A site made of exposed β-strand and a neighboring helix poses two chemical problems at once: a binder must satisfy backbone groups that would otherwise hydrogen-bond to water, and it must fit the side chains around them. The target here, an N-acetyltransferase from the Bacteroidota/Chlorobiota group, presents such a site to a nanobody. All structures and binding outcomes described below come from computational prediction, not from measurement.

Target sequence: MLDVIQRLNLTIFKEQRVINTFDRDDLLMLLAYIDERPVGFKIGYRESRFVFYSAKGGVLPDHRRRGVARHLLHVMIEHARRSGYVRFAYDTFPNKHPGMTVLGLQEGFRVTRADYNTAYKDYRLRFEKKL

Starting nanobody: QVKLQQSGGGLVQPGGSLRLSCAASESLRRFERPGWYRQAPGNQRELVATITSGGSIKYADSVKGRFTISRDNAKNTVYLQMNNLEPGDTAVYYCNLDRRISENYLKIYWGQGTQVTVSS

Predicted complex (target, then binder):
């Protein structure tokens, strides 16, 4: 399973690293398939007692605009709600990944922080939604 | 590896009926929330109906009273019976099955889609 996610991550983000560590509380990894092909993934875990965090996710370019990202988000939100979390959060770089900004606003997330990220050399937004 | 075979659909006049089928290559009991979604041109994919492993059913408000989701565990098939169809029901319909592999891993399977066209 991790090897499929690693290949998707390399294709989508051109990066070897998926997340910094998989040793996380309440780790959840989602893998989406269309016609027997893996097309997208989403990884989340416990950020704090009350907050579940989506750390990374993406969909292959040729399968975007088919609702895969939105469905992965909904599955992860439902998991977090059923697990007793009060908030769901993620970060995105709107200048590089505008789709997650649009999706978050459409899904009722609020922007709660904007900071310049030195390693990525761009602004990073935090999106949060009450569960 | 899970395979989904969708069937049904087609062209129908307003007020007509269609039944969609989604046959899985594995036992339906292995999936937590079989469901149907649809996507009209220019729109996002939306939920139509789901049925949980515990038997709970949810419908989108726009289809309540007209559509019925059901399952046949012997045939590993999920159905969507669509009655009193309206032009607004025109879309590609997708079946979706979620399979829990472990407490930390979930696989999500989509069918290829079936066109439903409601036109006078």
């Amino acid at each position: 399973m991790l090897d499929v996610i690693q290949r998707l991550n390399l294709t989508i983000f051109k990066e070897q690293r998926v997340i910094n560590t998989f040793d996380r509380d309440d780790l959840l990894m989602l893998l989406a398939y269309i016609d027997e092909r893996p097309v997208g993934f989403k990884i989340g875990y416990r950020e704090s007692r009350f907050v579940f965090y989506s750390a990374k996710g993406g969909v292959l370019p040729d399968h975007r605009r088919r609702g895969v990202a939105r469905h992965l988000l909904h599955v992860m939100i439902e998991h977090a709600r059923r697990s007793g979390y009060v908030r769901f959060a993620y970060d995105t770089f709107p200048n590089k990944h505008p789709g997650m900004t649009v999706l978050g606003l459409q899904e009722g997330f609020r922007v709660t922080r904007a900071d310049y990220n030195t390693a990525y050399k761009d602004y990073r937004l935090r999106f949060e939604k009450k569960l | 590896q899970v395979k989904l075979q969708q069937s049904g659909g087609g062209l129908v006049q307003p007020g007509g009926s269609l039944r969609l089928s989604c046959a899985a290559s594995e036992s339906l009991r292995r999936f937590e929330r079989p469901g149907w979604y649809r996507q009209a041109p220019g729109n996002q994919r939306e939920l139509v109906a789901t049925i949980t492993s515990g038997g709970s059913i949810k419908y989108a408000d726009s289809v309540k009273g007209r559509f019925t989701i059901s399952r046949d565990n012997a045939k590993n098939t999920v159905y969507l019976q669509m009655n009193n169809l309206e032009p607004g029901d025109t879309a590609v319909y997708y079946c979706n099955l979620d399979r829990r592999i472990s407490e930390n891993y979930l696989k999500i399977y989509w069918g290829q889609g079936t066109q439903v066209t409601v036109s006078s």

Residues are numbered sequentially along each chain, not by an antibody scheme. Initially, the binder's third complementarity-determining region (CDR3) pairs with the backbone of target Met29, Leu31 and Tyr33, while its framework meets target Arg66, Arg70 and His71. Each variant is made from, and compared with, the best binder so far, called the template.

## Variant 1: position 107

Binder lysine 107, which lies against target Met1 and Tyr33, is mutated to threonine. The variant ranks worse. The binder shifts, and Thr107 meets target Leu28 and Leu30 instead, suggesting that lysine helps set the position of CDR3.

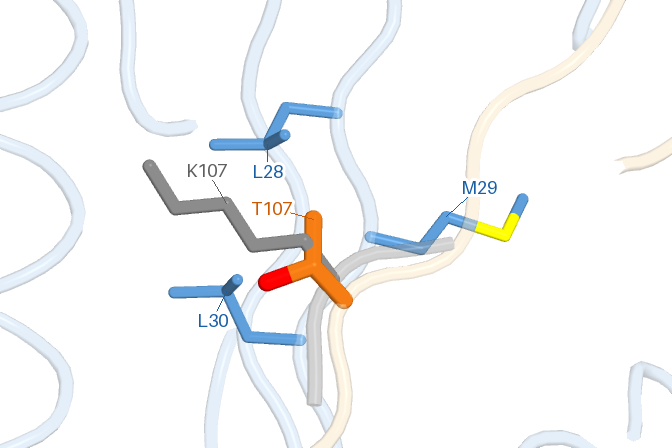
Lysine 107 to threonine near target Leu28, Met29 and Leu30, with the old side chain gray, the new one orange and target residues blue. Dashes in these pictures mark polar contacts in a single prediction; some don't hold up in repeat predictions, and the text doesn't count them.

## Variant 2: positions 108 and 109

The mutations are isoleucine 108 to leucine and tyrosine 109 to asparagine. Ile108 sits between strand and helix, touching target Leu30, Ala32, His71 and Val75, and Tyr109 rests on target Tyr33. Predicted affinity falls sharply. Leu108 now meets target Ile34, Val68 and His71 and loses its backbone bond to Leu31, while Asn109 makes no lasting contact. Either mutation could be responsible.

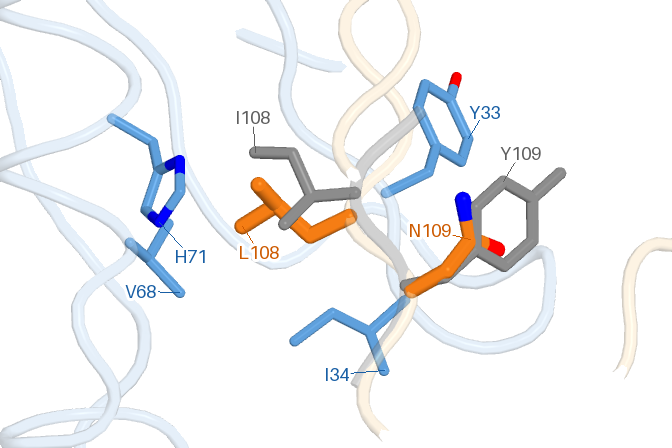
Isoleucine 108 to leucine and tyrosine 109 to asparagine, with target Tyr33, Ile34, Val68 and His71.

## Variant 3: position 108

Isoleucine 108, which also bonds to the backbone of target Leu31 and Tyr33, is mutated alone to serine. The result is a large predicted loss. The binder docks differently, with Ser108 beside target Met1 and Met29. A small polar side chain probably cannot anchor CDR3 in the largely nonpolar space between strand and helix.

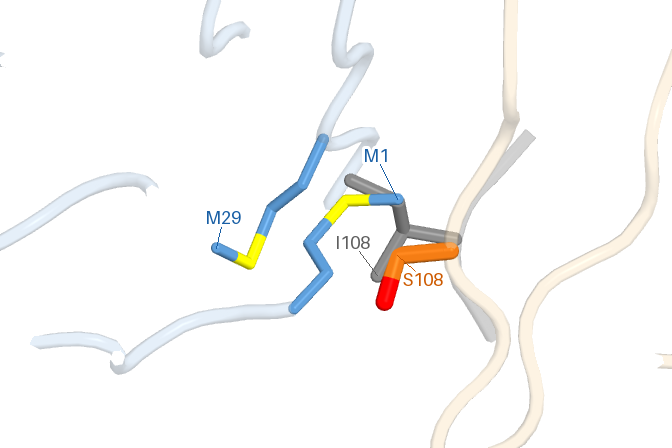
Isoleucine 108 to serine, with target Met1 and Met29.

## Variant 4: positions 107 and 108

Lysine 107 to serine shortens the side chain beside target Met1 and Tyr33, and isoleucine 108 to tyrosine enlarges the one facing Ala32 and Val75. The pair ranks far worse. The binder cannot be placed reliably, so no contacts explain the loss, although a ring may be too bulky at 108.

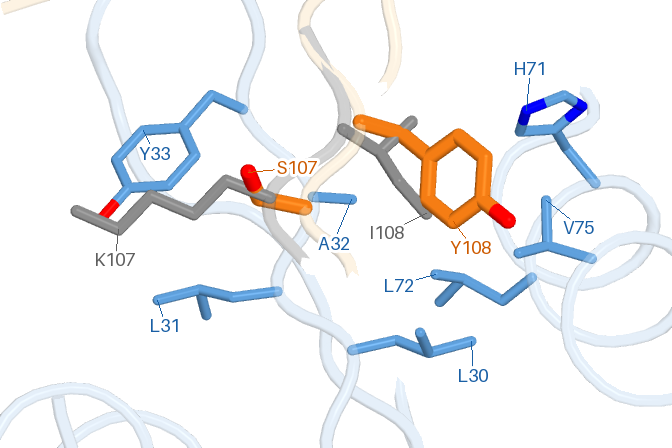
Lysine 107 to serine and isoleucine 108 to tyrosine, overlaid on the template's pose near target Leu30, Ala32, His71 and Val75.

## Variant 5: positions 106 and 107

Leucine 106, which touches target Leu30, is mutated to isoleucine, and lysine 107, beside target Met1 and Tyr33, to aspartate. Together they are predicted to weaken binding. Ile106 reaches target Leu30, Leu72 and Val75, and its backbone pairs with Leu31 and Tyr33 instead of Met29 and Leu31. Asp107 only grazes target Tyr33. The strand pairing appears to slip by two residues, which may account for the loss.

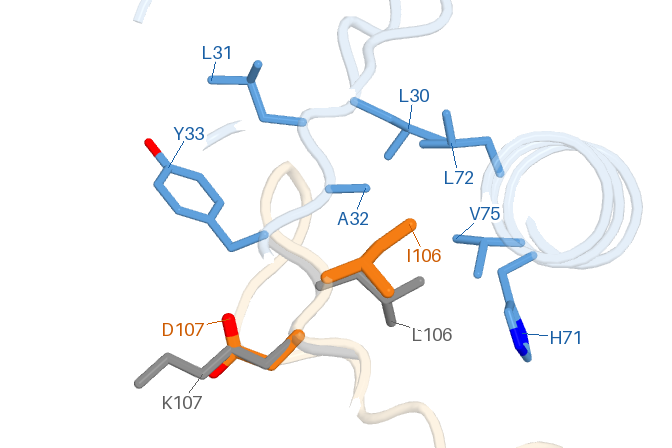
Leucine 106 to isoleucine and lysine 107 to aspartate, with target Leu30, Tyr33, Leu72 and Val75.

## Variant 6: positions 33 and 106

This variant combines arginine 33 to tyrosine, in CDR1, with leucine 106 to lysine. Binder Arg33 lies near the like charge of target Arg82, and Leu106 against target Leu30. Predicted affinity falls. In a different pose, the new tyrosine touches target Met1, while Lys106 meets target Tyr33 and loses the backbone bond to Met29. Putting a charge by a nonpolar patch may outweigh any relief of repulsion, but the effects are not separated.

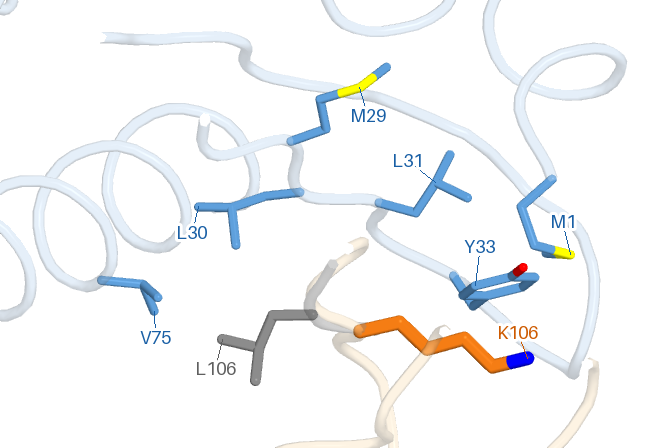
Leucine 106 to lysine, with target Met29, Leu30, Leu31 and Tyr33.

## Variant 7: positions 33 and 108

Binder arginine 33, near target Arg82, is mutated to isoleucine, and isoleucine 108, between target Leu30 and His71, to tryptophan. A large predicted loss follows, and no dependable binding arrangement emerges. Crowding at 108 would fit variant 4 too, though neither aromatic residue is tested alone.

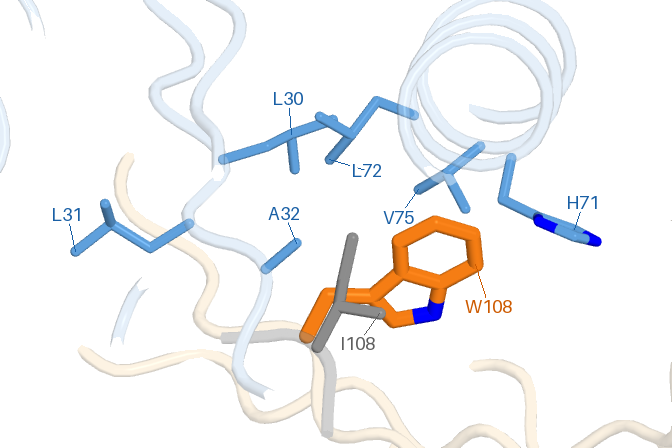
Isoleucine 108 to tryptophan, with target Leu30, Ala32, His71 and Val75.

## Variant 8: position 107

Lysine 107, the neighbor of target Met1 and Tyr33, is mutated to isoleucine. Predicted affinity is essentially unchanged, and the template is retained. The binder sits differently, with Ile107 against target Leu28 and Leu30. Threonine reaches the same leucines, so isoleucine's larger nonpolar surface may compensate better for the contacts given up.

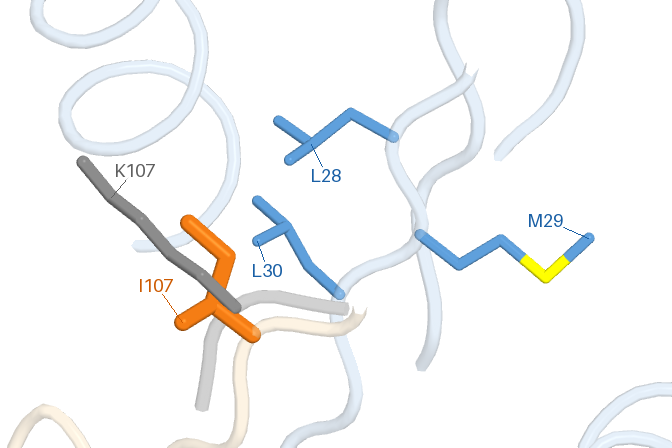
Lysine 107 to isoleucine, with target Leu28, Met29 and Leu30.

## Variant 9: positions 104 and 105

The mutations are asparagine 104 to threonine and tyrosine 105 to isoleucine. Asn104 hydrogen-bonds to the backbone of target Leu27 and Met29, and Tyr105 covers target Met1 and Met29. The variant ranks about level with the template and is not adopted. Thr104 takes over both methionines and pairs with target Leu31, Ile105 moves to target Tyr33, and binder Arg45 gains a backbone bond to target Arg65. The new contacts seem to balance the old.

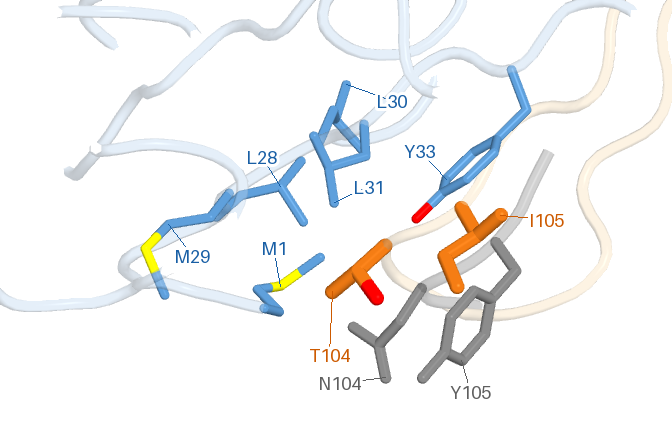
Asparagine 104 to threonine and tyrosine 105 to isoleucine, with target Met1, Met29, Leu31 and Tyr33.

## Variant 10: position 32

Glutamate 32, a CDR1 residue without a persistent target contact, is mutated to isoleucine. This is predicted to strengthen binding, and the variant becomes the template. Ile32 has no stable partner either, but binder Arg45 now touches target Gly67 and binder Asp98 hydrogen-bonds to target His71. The benefit is presumably indirect, perhaps arising from altered loop conformation or charge.

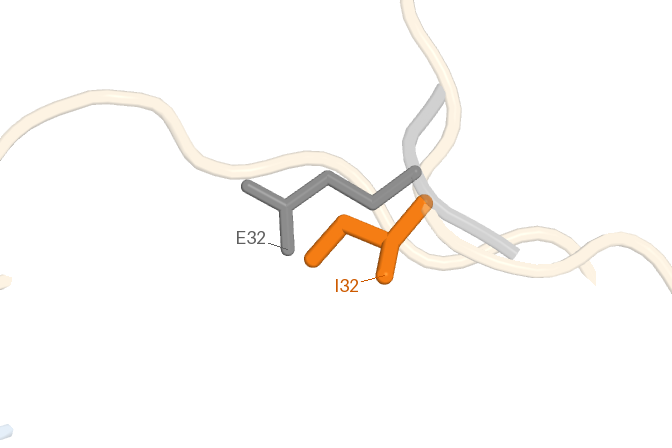
Glutamate 32 to isoleucine, with no target residue near enough to be drawn.

## Variant 11: positions 105 and 107

In the new template, binder Tyr105 covers target Met1, Met29 and Leu31, and Lys107 touches target Tyr33. Mutating tyrosine 105 to asparagine and lysine 107 to arginine is predicted to diminish binding greatly. Asn105 moves to target Tyr33 and Arg107 forms a salt bridge with target Glu36, while binder Gln44 loses its hydrogen bonds to target Arg70 and Gln106. The ion pair apparently cannot repay the lost packing and bonds.

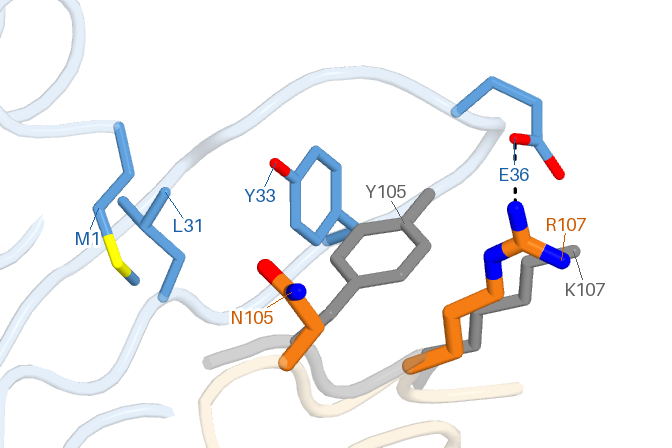
Tyrosine 105 to asparagine and lysine 107 to arginine, with target Met1, Leu31, Tyr33 and Glu36.

## Variant 12: position 100

Arginine 100, which only brushes target Leu28 and His79, is mutated to asparagine. Predicted affinity falls steeply. Asn100 lies marginally against target Val75, and binder Asn104 loses its hold on target Leu27. The arginine's own contacts do not explain so large an effect; it may support the shape of CDR3.

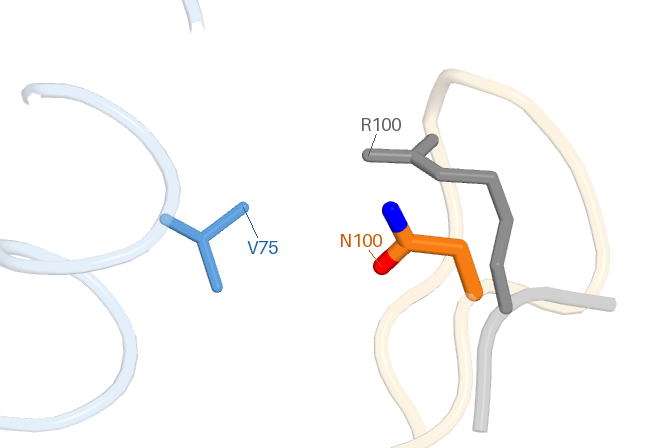
Arginine 100 to asparagine, with target Val75.

## Variant 13: positions 98 and 105

Aspartate 98, hydrogen-bonded to target His71, is mutated to tyrosine, and tyrosine 105, over target Met1, Met29 and Leu31, to asparagine. The combination ranks worse. Tyr98 keeps a bond to His71 and adds contact with target Val75, but Asn105 retains only Met1, and several framework contacts change. Reduced packing at 105 is a plausible cause, though it is not isolated here.

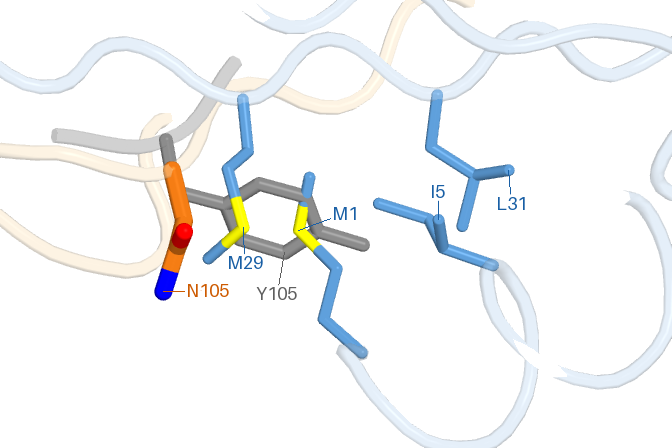
Tyrosine 105 to asparagine, with target Met1, Ile5, Met29 and Leu31.

## Variant 14: position 105

Tyrosine 105 is mutated alone to valine, replacing the ring over target Met1, Met29 and Leu31. The predicted loss is large. The binder moves, bringing Val105 to target Tyr33 and binder Arg33 to target His74. The methionine patch probably needs cover, which would also explain why isoleucine is tolerated in variant 9, where Thr104 supplies it.

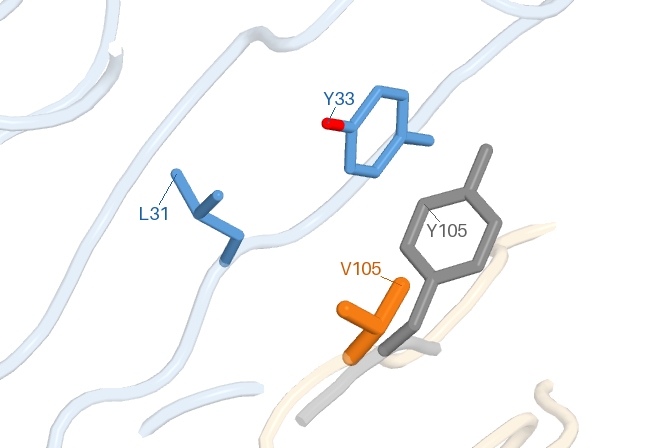
Tyrosine 105 to valine, with target Leu31 and Tyr33.

## Variant 15: positions 98 and 99

The mutations are aspartate 98 to leucine and arginine 99 to lysine. Asp98 bonds to target His71, whereas Arg99 has no regular partner on the target. Predicted affinity rises, and both mutations enter the template. Leu98 trades the hydrogen bond for contact with target Val75, and Lys99 remains unengaged. Binder Gln1 and Leu106 also gain contacts with target Glu36 and Leu28, respectively. Nonpolar packing against the helix is a likely reason, but neither mutation can be credited alone.

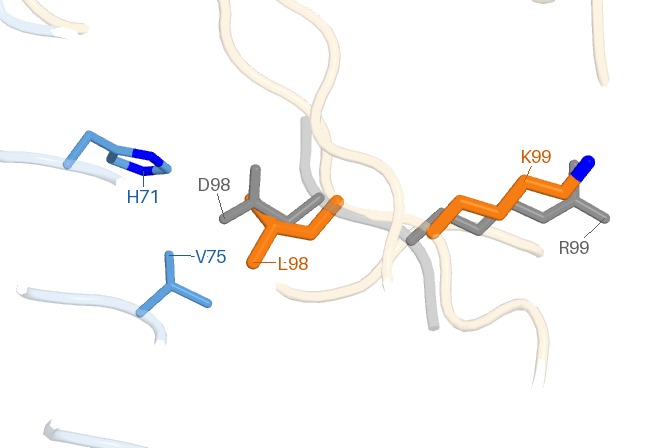
Aspartate 98 to leucine and arginine 99 to lysine, with target His71 and Val75.

## Variant 16: position 106

Leucine 106, now against target Leu28 and Leu30, is mutated to phenylalanine. This variant ranks worse than the template. Phe106 keeps the same neighbors and backbone bonds, so the contacts leave the loss unexplained; a rigid ring may simply fit less well.

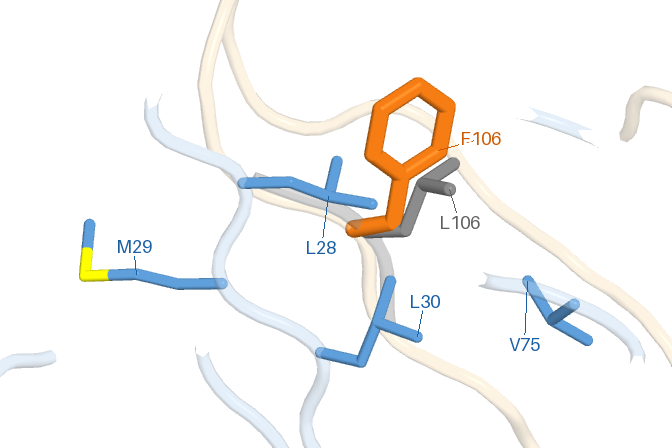
Leucine 106 to phenylalanine, with target Leu28, Met29, Leu30 and Val75.

## What the target asks of a binder

The best design is variant 15, which ranks far better than the start and has a confidently predicted interface. It carries glutamate 32 to isoleucine, aspartate 98 to leucine and arginine 99 to lysine.

Final nanobody: QVKLQQSGGGLVQPGGSLRLSCAASESLRRFIRPGWYRQAPGNQRELVATITSGGSIKYADSVKGRFTISRDNAKNTVYLQMNNLEPGDTAVYYCNLLKRISENYLKIYWGQGTQVTVSS

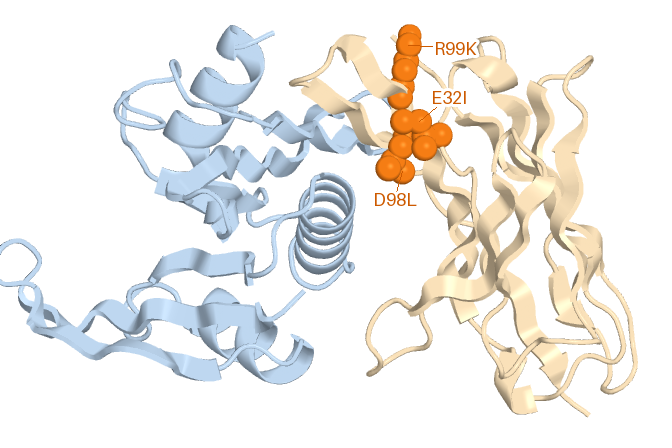
The final complex, with the target pale blue, the binder pale orange and side chains that differ from the start as orange spheres.

The predictions favor a binder whose residues 104 to 110 pair with the backbone of target Met29, Leu31 and Tyr33. Along this stretch they prefer tyrosine at 105 over the methionines, leucine at 106 against the leucines, and isoleucine at 108 between strand and helix. Lysine and isoleucine fare similarly at 107. Binder Tyr37, Asn96 and Trp110 surround target His71, although none is varied here.

Beyond the strand, the predictions favor keeping Arg100, placing isoleucine at 32, and combining Leu98, next to target Val75, with Lys99. They disfavor small or polar residues at 105 that leave the methionines exposed, and every replacement tried at 106 and 108, whether polar, aromatic or isomeric, though most came with a second mutation. Above all, they favor closely fitted hydrophobic side chains that keep the paired strands in register.